Client: Which surface of my target, an ArsR-type helix-turn-helix protein from Acrocarpospora, does this antibody Fv cover?

Target: MPRVNAAPKQSPLEKSQEAQYISIFRALSEPLRLEILSLFDDEGRCACTHLEERLPISKSTISYHIKILYEAGLINIRKEGRFYHYDLRTDVFDYFVPDLLERVRGERSTRV

Starting design: VH: EVQLVESGGGLVQPGGSLRLSCAASGFSIKFAIIHWVRQAPGKGLEWVARIQPFLGGTRYADSVKGRFTISADTSKNTAYLQMNSLRAEDTAVYYCSRQEPPAPAYFAVWGQGTLVTVSS VL: DIQMTQSPSSLSASVGDRVTITCRASQDIDYYLAWYQQKPGKAPKLLIYSADTLQSGVPSRFSGSRSGTDFTLTISSLQPEDFATYYCQQGYSKSITFGQGTKVEIK

In silico complex, binder last:
Amino acid sequence: MPRVNAAPKQSPLEKSQEAQYISIFRALSEPLRLEILSLFDDEGRCACTHLEERLPISKSTISYHIKILYEAGLINIRKEGRFYHYDLRTDVFDYFVPDLLERVRGERSTRV
Amino acid sequence: EVQLVESGGGLVQPGGSLRLSCAASGFSIKFAIIHWVRQAPGKGLEWVARIQPFLGGTRYADSVKGRFTISADTSKNTAYLQMNSLRAEDTAVYYCSRQEPPAPAYFAVWGQGTLVTVSS
Amino acid sequence: DIQMTQSPSSLSASVGDRVTITCRASQDIDYYLAWYQQKPGKAPKLLIYSADTLQSGVPSRFSGSRSGTDFTLTISSLQPEDFATYYCQQGYSKSITFGQGTKVEIK
């Protein structure tokens, strides 16, 4: 019954589609935000504490970058008590930037 | 009014080639995702290919990979399906359809279809 | 590829009957399932998307539901215009797949 990652299904206007592309590209134009995306697990989930453990940056800096990803529609935010959890919007990634998640999560870890 | 119109179907021999067109009106295909879906006579629906013209991303069903090429000309607001090395099992009505954003993939807009017959 | 298995493959029913068609996915597809109606010689018509959301202009006698990987299309009171073939379709994976179809015929 709960709909995680479900989004409203409306027919967008051409101008709203272009604006969404721009917002997404702006959100993805930062190396730290790509690294954050690479830390999501195979089910598309990430705890805020996981990011704090893995990244050499402050909690407030993490929150700043998470807000940018959230406002671009790339992730959902869940609060469980005092703890934040994030979910990838794989439907948004697959529509606007297909294959990007595979490249960010797979190829970044193996290489150059 | 949002519309898709397929054309270019016909009779072709095995091993031959054919190019289908999907002309869009009432919206720009530039930011859309356009699919081809086919239906063999008396059979069910089979997805064939998709294109995202803005980024040029394409995907193909395994059954047509290497033989079919989907493309788009945004200045003509038209998508194309180039079909090469045609086989009898490619005989079908070919529909183009528009994926409704943002996802998951589902199709509210369909063309009327164009028949491709591959026969000796 | 994700296989979508519909049942039954055909059924006979009378006007006014409640009709249920099921579709099973070979793996979890979340809510990424659509239902289509197709009449002979016509393109498919979208009825339901996201498993349970009714498309604009579709009569309220149509409904969809999900239980795990099992999805159901229900027509609460069959009308003469509802005799058609129905398809489910998953939009979860890169390769979109349809069920094999369910033909609903007049008894």
């Amino acid at each position: 019954m709960p709909r995680v990652n479900a989004a409203p299904k409306q027919s967008p206007l051409e101008k709203s589609q272009e604006a969404q592309y721009i917002s997404i590209f702006r959100a993805l134009s930062e190396p730290l935000r790509l690294e954050i995306l690479s830390l999501f697990d195979d089910e598309g989930r990430c705890a805020c504490t996981h990011l704090e453990e893995r990244l050499p940056i402050s909690k407030s800096t993490i929150s700043y970058h998470i807000k940018i990803l959230y406002e671009a529609g790339l992730i959902n935010i869940r609060k469980e008590g005092r703890f934040y959890h994030y979910d990838l919007r794989t439907d948004v990634f697959d529509y606007f930037v297909p294959d990007l998640l595979e490249r960010v999560r797979g190829e970044r870890s193996t290489r150059v | 009014e949002v519309q898709l119109v397929e054309s270019g179907g016909g009779l072709v021999q095995p091993g031959g080639s054919l190019r289908l067109s999907c002309a869009a009106s009432g919206f720009s295909i530039k930011f859309a995702i356009i699919h081809w879906v086919r239906q063999a006579p008396g059979k069910g629906l089979e997805w064939v290919a998709r294109i995202q013209p803005f980024l040029g991303g394409t995907r193909y069903a395994d059954s047509v990979k290497g033989r079919f090429t989907i493309s788009a000309d945004t200045s003509k607001n038209t998508a194309y399906l180039q079909m090469n090395s045609l086989r009898a099992e490619d005989t079908a009505v070919y529909y183009c359809s528009r994926q409704e954003p943002p996802a998951p993939a589902y199709f509210a807009v369909w063309g009327q279809g164009t028949l491709v017959t591959v026969s000796s | 590829d994700i296989q979508m298995t519909q049942s039954p493959s055909s059924l006979s029913a009378s006007v006014g009957d409640r009709v249920t068609i099921t579709c099973r996915a070979s793996q979890d597809i979340d809510y990424y399932l659509a239902w289509y109606q197709q009449k002979p010689g016509k393109a498919p018509k979208l009825l339901i998307y996201s498993a349970d959301t009714l498309q604009s202009g579709v009569p309220s006698r149509f409904s969809g539901s999900r239980s795990g990987t099992d999805f159901t299309l229900t027509i609460s009171s069959l009308q003469p215009e509802d005799f058609a073939t129905y398809y489910c379709q998953q939009g979860y994976s890169k390769s979109i797949t349809f069920g094999q179809g369910t033909k609903v015929e007049i008894k």

Consultant: Mainly the helical patch formed by Gln17, Glu18, Tyr21, Asp91, Tyr95 and Phe96. All structures and outcomes here are computed, not measured. H: and L: mark the antibody's heavy and light chains, each numbered sequentially; unprefixed residues are the target's. Each step is compared with the reference, the best design so far.

Client: H:Phe54 packs on Tyr21, L:Tyr31 on Arg3 and L:Tyr32 on Asp91, while L:Asp52 grazes Arg3. Would you expect H:p.Phe54Leu/L:p.Tyr31Val/L:p.Tyr32Glu/L:p.Asp52Glu to loosen the hold?

Consultant: No, the predicted hold tightens, making this the reference. H:Leu54 still meets Tyr21, but the light-chain replacements lose their contacts. The pose shifts: H:Pro102 and the H:Ala103 backbone engage Asp91, and L:Lys94 loses its salt bridge to Glu102. No single replacement can be credited.

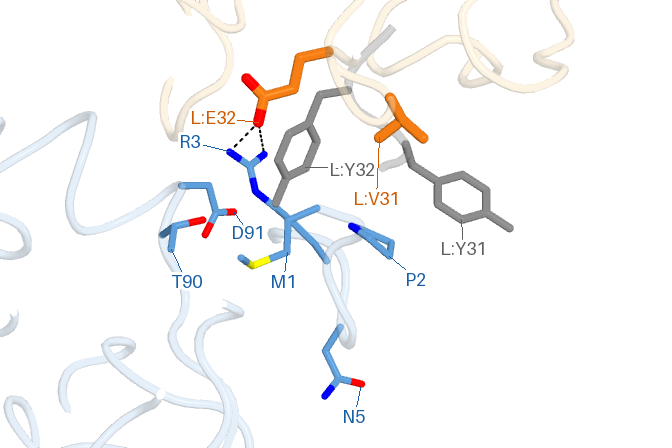
L:p.Tyr32Glu/L:p.Tyr31Val near Arg3 and Asp91, with old side chains gray, new ones orange and target residues blue. Throughout, dashed lines are the polar contacts of just the one model drawn; the text follows the consensus of the predictions, so the two can differ.

Client: L:Ser93, in CDR-L3, has no steady contact. Is L:p.Ser93Pro affinity-enhancing, affinity-reducing or neutral?

Consultant: Neutral in the prediction, so the reference stays. The pose moves, but proline finds no partner either.

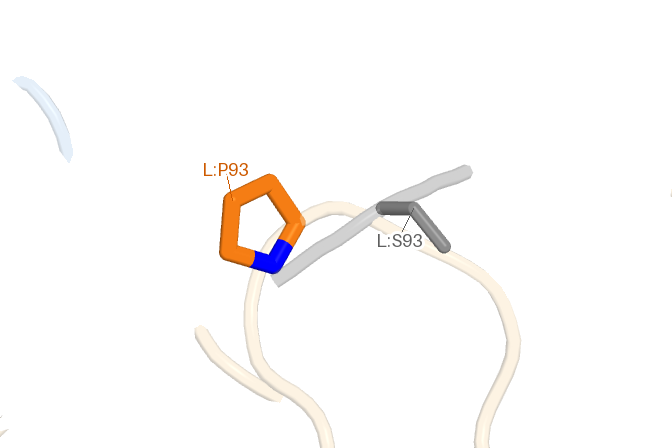
L:p.Ser93Pro, with no target residue close enough to draw.

Client: H:Phe31 lies against Gln17, Glu18 and Tyr21, H:Arg59 is unengaged, and H:Pro101 rests on Tyr95. Does H:p.Phe31Asn/H:p.Arg59His/H:p.Pro101Leu strengthen binding?

Consultant: No, predicted binding is far weaker, with no reliable pose. Losing aromatic packing or proline's loop constraint could be responsible.

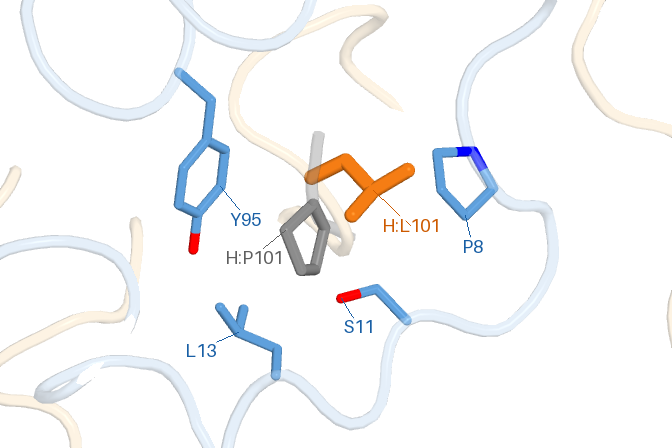
H:p.Pro101Leu laid onto the earlier pose, near Leu13 and Tyr95.

Client: H:Phe27, in CDR-H1, has no lasting contact. Is H:p.Phe27Leu worth synthesizing for tighter binding?

Consultant: Probably not; computed binding looks unchanged. Despite a shifted pose, leucine also stays off the target.

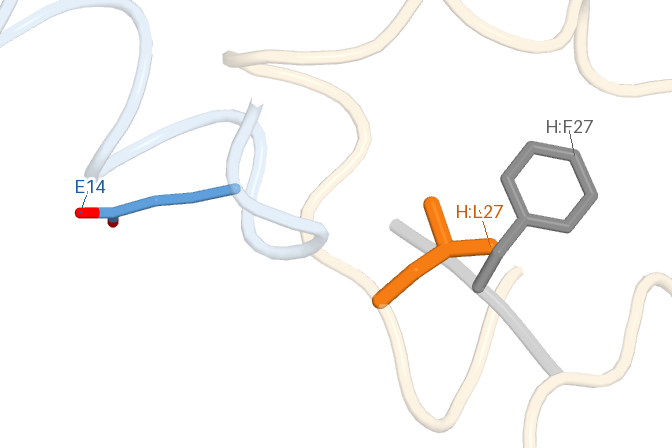
H:p.Phe27Leu near Glu14.

Client: H:Ala32 brushes Gln17 and Tyr95, H:Pro102 packs on Asp91 and Val92, and L:Thr53 is unengaged. Would H:p.Ala32Pro/H:p.Pro102Asn/L:p.Thr53Lys loosen the hold?

Consultant: Yes, sharply in the model, which cannot place the antibody confidently. Adding one proline and removing another may distort the contacting loops.

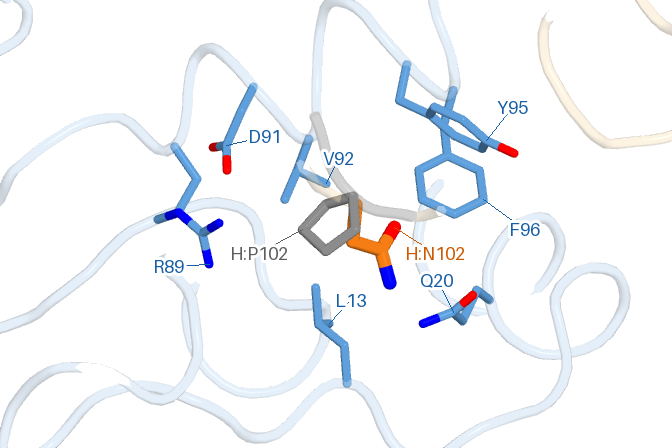
H:p.Pro102Asn near Asp91, Val92, Tyr95 and Phe96.

Client: H:Glu100 skims Tyr95; H:Gly26 and H:Tyr106 make no steady contact. How would you classify H:p.Gly26Asp/H:p.Glu100Arg/H:p.Tyr106Leu?

Consultant: Strongly affinity-reducing by prediction, without a dependable pose. The sparse original contacts don't explain it; these residues may support loop shape.

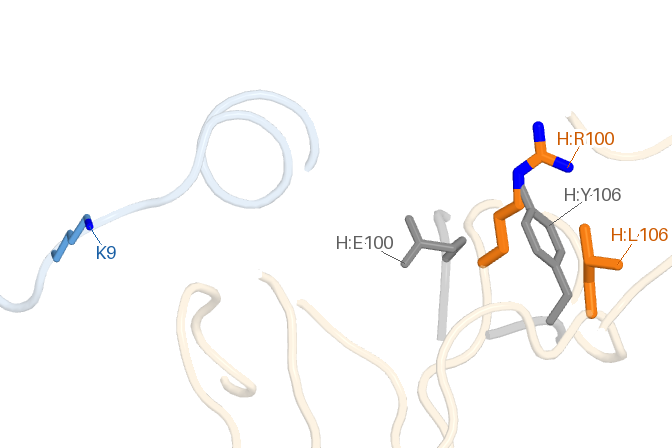
H:p.Glu100Arg/H:p.Tyr106Leu near Lys9.

Client: H:Leu54 contacts Tyr21, H:Pro101 contacts Tyr95, and H:Ala103 packs on Asp91 with a backbone hydrogen bond. Does H:p.Leu54Phe/H:p.Pro101Lys/H:p.Ala103Pro strengthen binding?

Consultant: No, modelled binding is much weaker and the pose uncertain. Both sets replacing H:Pro101 fare badly, which makes it a suspect, though never an isolated one.

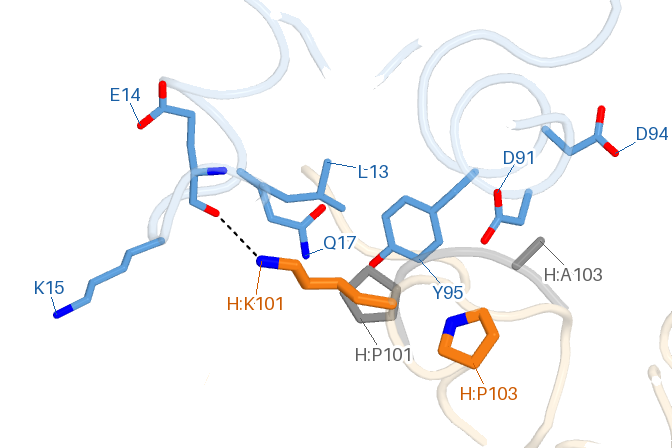
H:p.Pro101Lys/H:p.Ala103Pro near Gln17, Asp91 and Tyr95.

Client: H:Ile33 packs on Tyr95, H:Ala103 holds Asp91, and L:Ser93 is free. Is H:p.Ile33Val/H:p.Ala103Pro/L:p.Ser93Pro worth making?

Consultant: Likely yes; predicted binding improves, and it becomes the reference. H:Val33 keeps Tyr95. H:Pro103, lacking a backbone NH, loses the hydrogen bond and only grazes Arg89 and Asp91, while L:Pro93 brushes Thr90 and Asp94. In the shifted pose H:Phe31 leaves Gln17, but H:Leu55 reaches Phe25, and H:Arg50 gains a salt bridge and hydrogen bond with Asp94. These additions plausibly outweigh the losses.

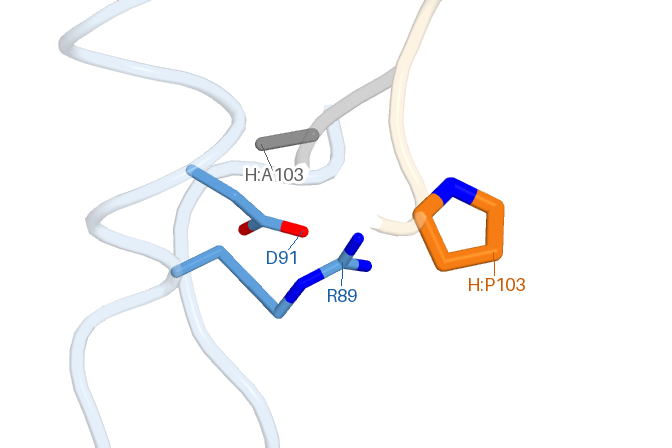
H:p.Ala103Pro near Arg89 and Asp91, with the old binder laid onto the new pose.

Client: H:Phe27 still has no partner. Would H:p.Phe27Tyr loosen the hold?

Consultant: No, the computed hold is about the same. The added hydroxyl finds no steady contact, so the reference stays.

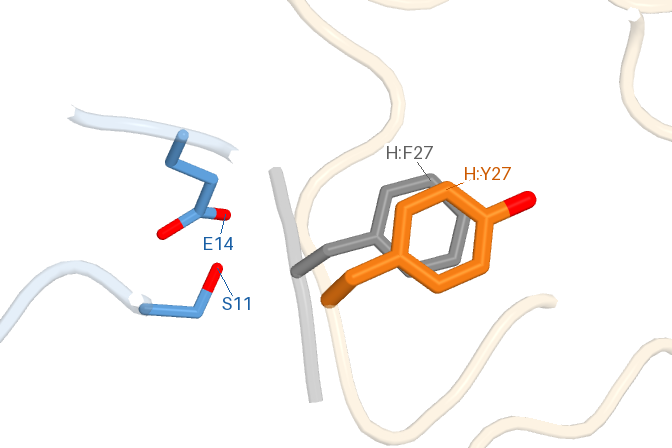
H:p.Phe27Tyr near Ser11 and Glu14.

Client: H:Pro104, in CDR-H3, is also unengaged. Which class fits H:p.Pro104Gly?

Consultant: Affinity-enhancing, as predicted, and it is carried forward. The glycine backbone hydrogen-bonds to Asp91. Glycine offers an NH and flexibility that proline lacks, probably suiting this acidic residue.

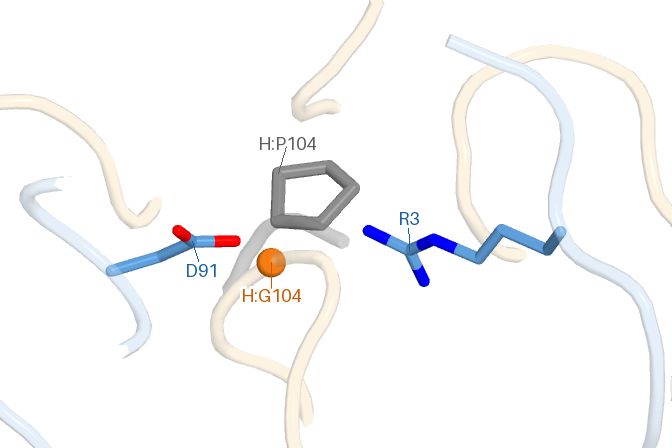
H:p.Pro104Gly near Arg3 and Asp91.

Client: H:Ser28 grazes Glu14, H:Arg50 hydrogen-bonds to the Asp94 backbone, and framework L:Tyr49 is free. Does H:p.Ser28Val/H:p.Arg50Thr/L:p.Tyr49Lys strengthen binding?

Consultant: No, predicted binding weakens. H:Val28 engages Glu14, and L:Pro93 and L:Lys94 gain packing, but H:Thr50 and L:Lys49 have no partners. H:Arg59 loses a salt bridge to Asp94, and H:Phe31 leaves Glu18. Losing both arginine links to Asp94 may be the main cost.

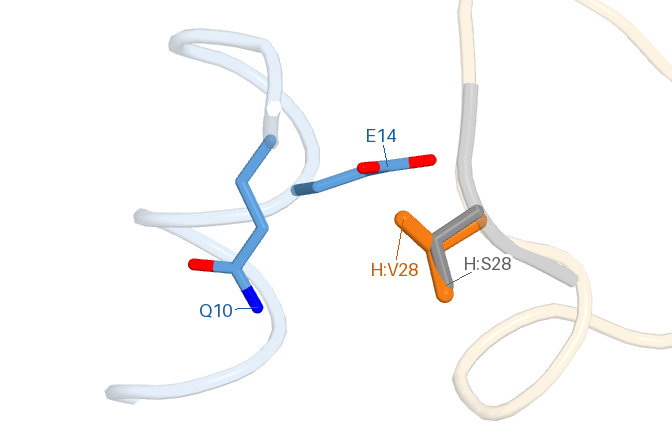
H:p.Ser28Val near Gln10 and Glu14.

Client: H:Pro103 lightly touches Arg89 and Asp91; L:Tyr49 and L:Tyr92 have no steady contact. Is H:p.Pro103Ala/L:p.Tyr49Arg/L:p.Tyr92Phe worth synthesizing?

Consultant: No, it is expected to bind far worse. The replaced positions' contacts stay the same, and H:Pro102 loses Asp91, which hardly explains so large a drop.

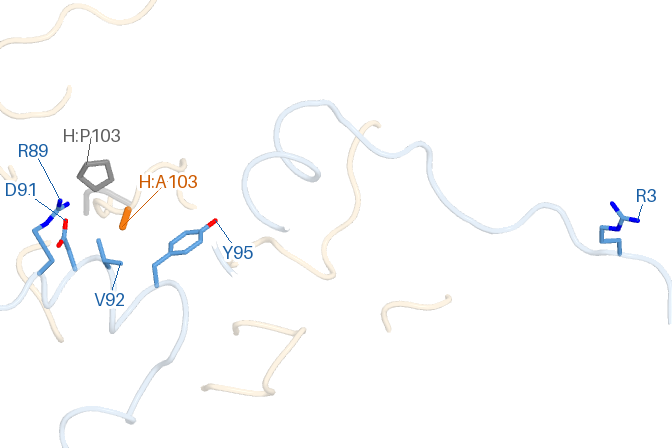
H:p.Pro103Ala near Arg89 and Asp91.

Client: H:Phe31 packs on Glu18 and Tyr21. Would you expect H:p.Phe31Ile to loosen the hold?

Consultant: No, the modelled hold is similar, and the reference stays. Isoleucine keeps Tyr21 and trades Glu18 for Glu14, while H:Leu55 leaves Phe25. Hydrophobic bulk seems sufficient here.

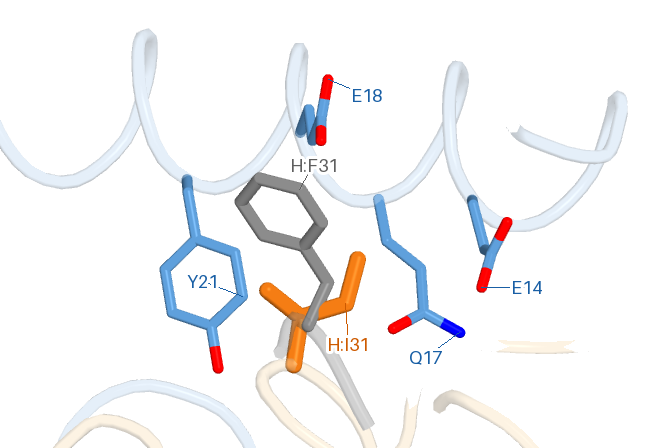
H:p.Phe31Ile near Glu14, Glu18 and Tyr21.

Client: H:Leu54 rests on Tyr21, H:Gly57 skims Pro98, and L:Pro93 skims Asp94. How does H:p.Leu54His/H:p.Gly57Ser/L:p.Pro93Ala classify?

Consultant: Strongly affinity-reducing in the prediction, with no trustworthy pose. Polar histidine may suit Tyr21 poorly, or the other replacements may disturb their loops.

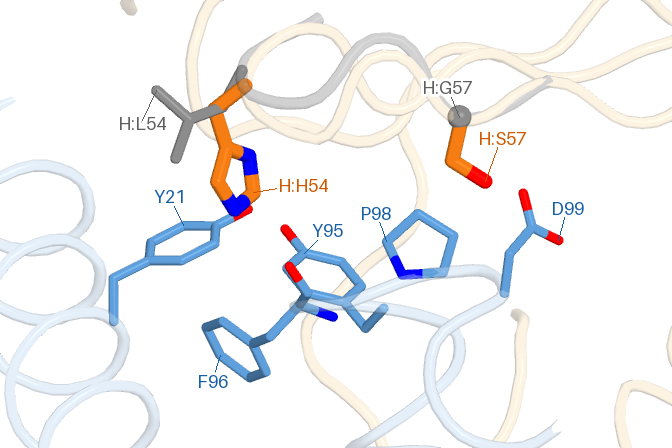
H:p.Leu54His/H:p.Gly57Ser laid onto the earlier pose, near Tyr21 and Pro98.

Client: H:Pro102 nestles against Asp91, Val92, Tyr95 and Phe96. Does H:p.Pro102Val strengthen binding?

Consultant: No, computed binding weakens. Valine keeps Asp91 and Val92 but loses the aromatic pair, although H:Pro101 picks up Tyr95 and L:Lys94 bridges to Glu102. Proline's compact ring probably fits this spot better.

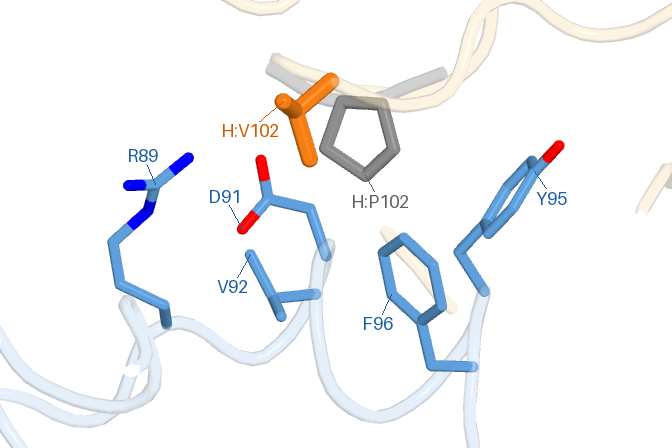
H:p.Pro102Val near Asp91, Val92, Tyr95 and Phe96.

Client: L:Glu32 sits close to the similarly charged Asp91. Is L:p.Glu32Phe worth making?

Consultant: Likely yes; it is predicted to bind better and becomes the reference. L:Phe32 and L:Pro93 pack on Asp91, and L:Lys94 bridges to Glu102. It probably relieves repulsion while restoring the original tyrosine's ring contact, so the first step may have improved despite its glutamate.

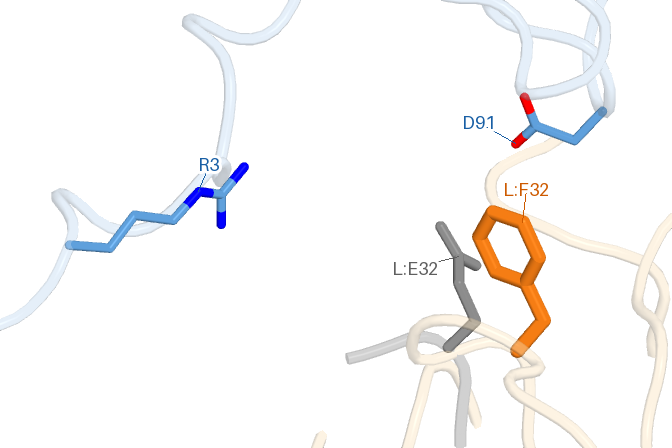
L:p.Glu32Phe near Arg3 and Asp91.

Client: H:Ala32 grazes Tyr95, H:Leu54 packs on Tyr21, and L:Val31 is free. Would H:p.Ala32Asp/H:p.Leu54Phe/L:p.Val31Tyr loosen the hold?

Consultant: No, the predicted hold barely changes, so the reference stays. H:Asp32 hydrogen-bonds to Tyr95, H:Phe54 adds Phe25, L:Tyr31 brushes Gln10 and H:Pro102 reaches Leu13. However, H:Gln52 leaves Pro98 and H:Arg59 loses its Asp99 salt bridge, perhaps cancelling the gains.

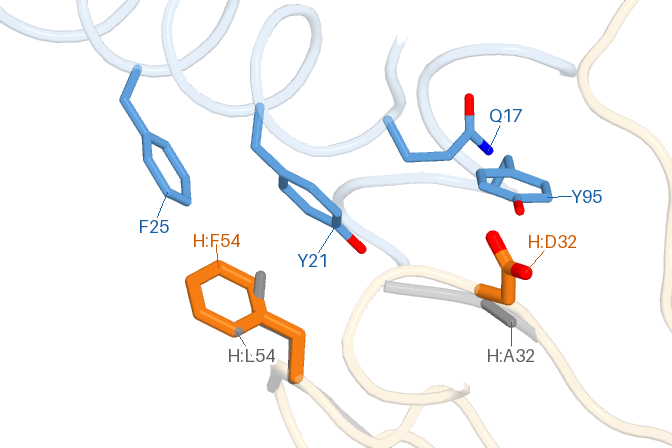
H:p.Leu54Phe/H:p.Ala32Asp near Tyr21, Phe25 and Tyr95.

Client: L:Glu52, in CDR-L2, has no steady contact. How would you classify L:p.Glu52Asp?

Consultant: Predicted neutral. The shorter acid also stays clear of the target, and the reference stands.

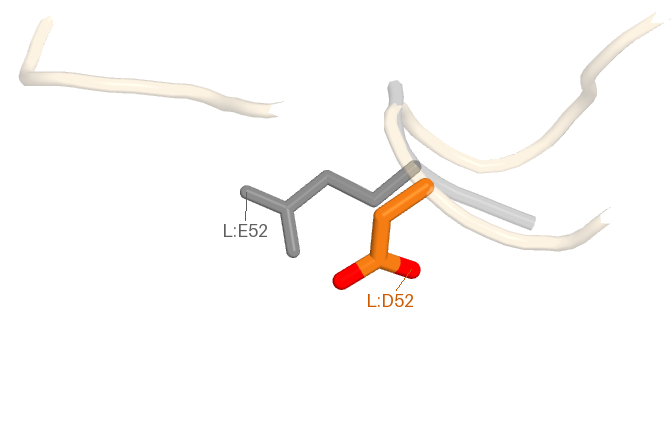
L:p.Glu52Asp, with no target residue near enough to show.

Client: Which design is best overall?

Consultant: The reference that gained L:Phe32, with a confidently modelled interface and far better predicted binding than the start. It carries H:p.Ile33Val/H:p.Phe54Leu/H:p.Ala103Pro/H:p.Pro104Gly and L:p.Tyr31Val/L:p.Tyr32Phe/L:p.Asp52Glu/L:p.Ser93Pro.

Final design: VH: EVQLVESGGGLVQPGGSLRLSCAASGFSIKFAVIHWVRQAPGKGLEWVARIQPLLGGTRYADSVKGRFTISADTSKNTAYLQMNSLRAEDTAVYYCSRQEPPPGAYFAVWGQGTLVTVSS VL: DIQMTQSPSSLSASVGDRVTITCRASQDIDVFLAWYQQKPGKAPKLLIYSAETLQSGVPSRFSGSRSGTDFTLTISSLQPEDFATYYCQQGYPKSITFGQGTKVEIK

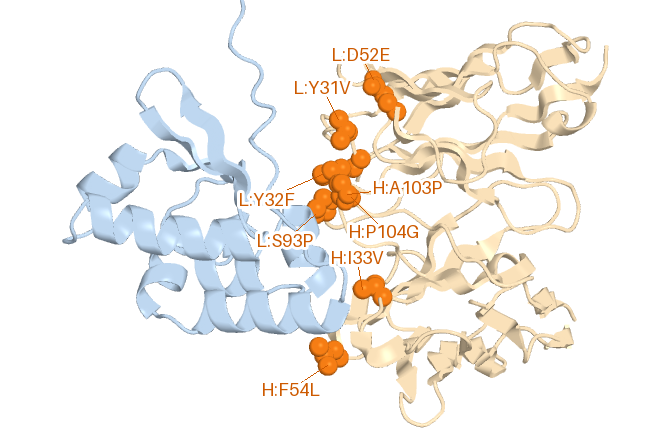
The final complex, target pale blue and binder pale orange, with side chains that differ from the start as orange spheres.

Client: What does this target want from a binder?

Consultant: The predictions favor hydrophobic cover for its aromatic patch: H:Phe31 or isoleucine and H:Leu54 on Tyr21, H:Leu55 on Phe25 and Val97, and H:Val33, H:Gln99 and especially H:Pro102 on Tyr95. H:Gln52 adds hydrogen bonds to Tyr21 and the Tyr95 and Phe96 backbone.

They also favor positive partners for the acidic rim, with H:Arg50, H:Arg59 and L:Lys94 serving Asp94, Asp99 and Glu102. Asp91 prefers the H:Gly104 backbone and an uncharged ring at L:32.

They argue against an acid beside Asp91 or replacing H:Pro102 and, less certainly because the replacements came in groups, against giving up H:Pro101 or H:Arg50. Conservative swaps at the unengaged H:27 and L:52 offer no predicted gain.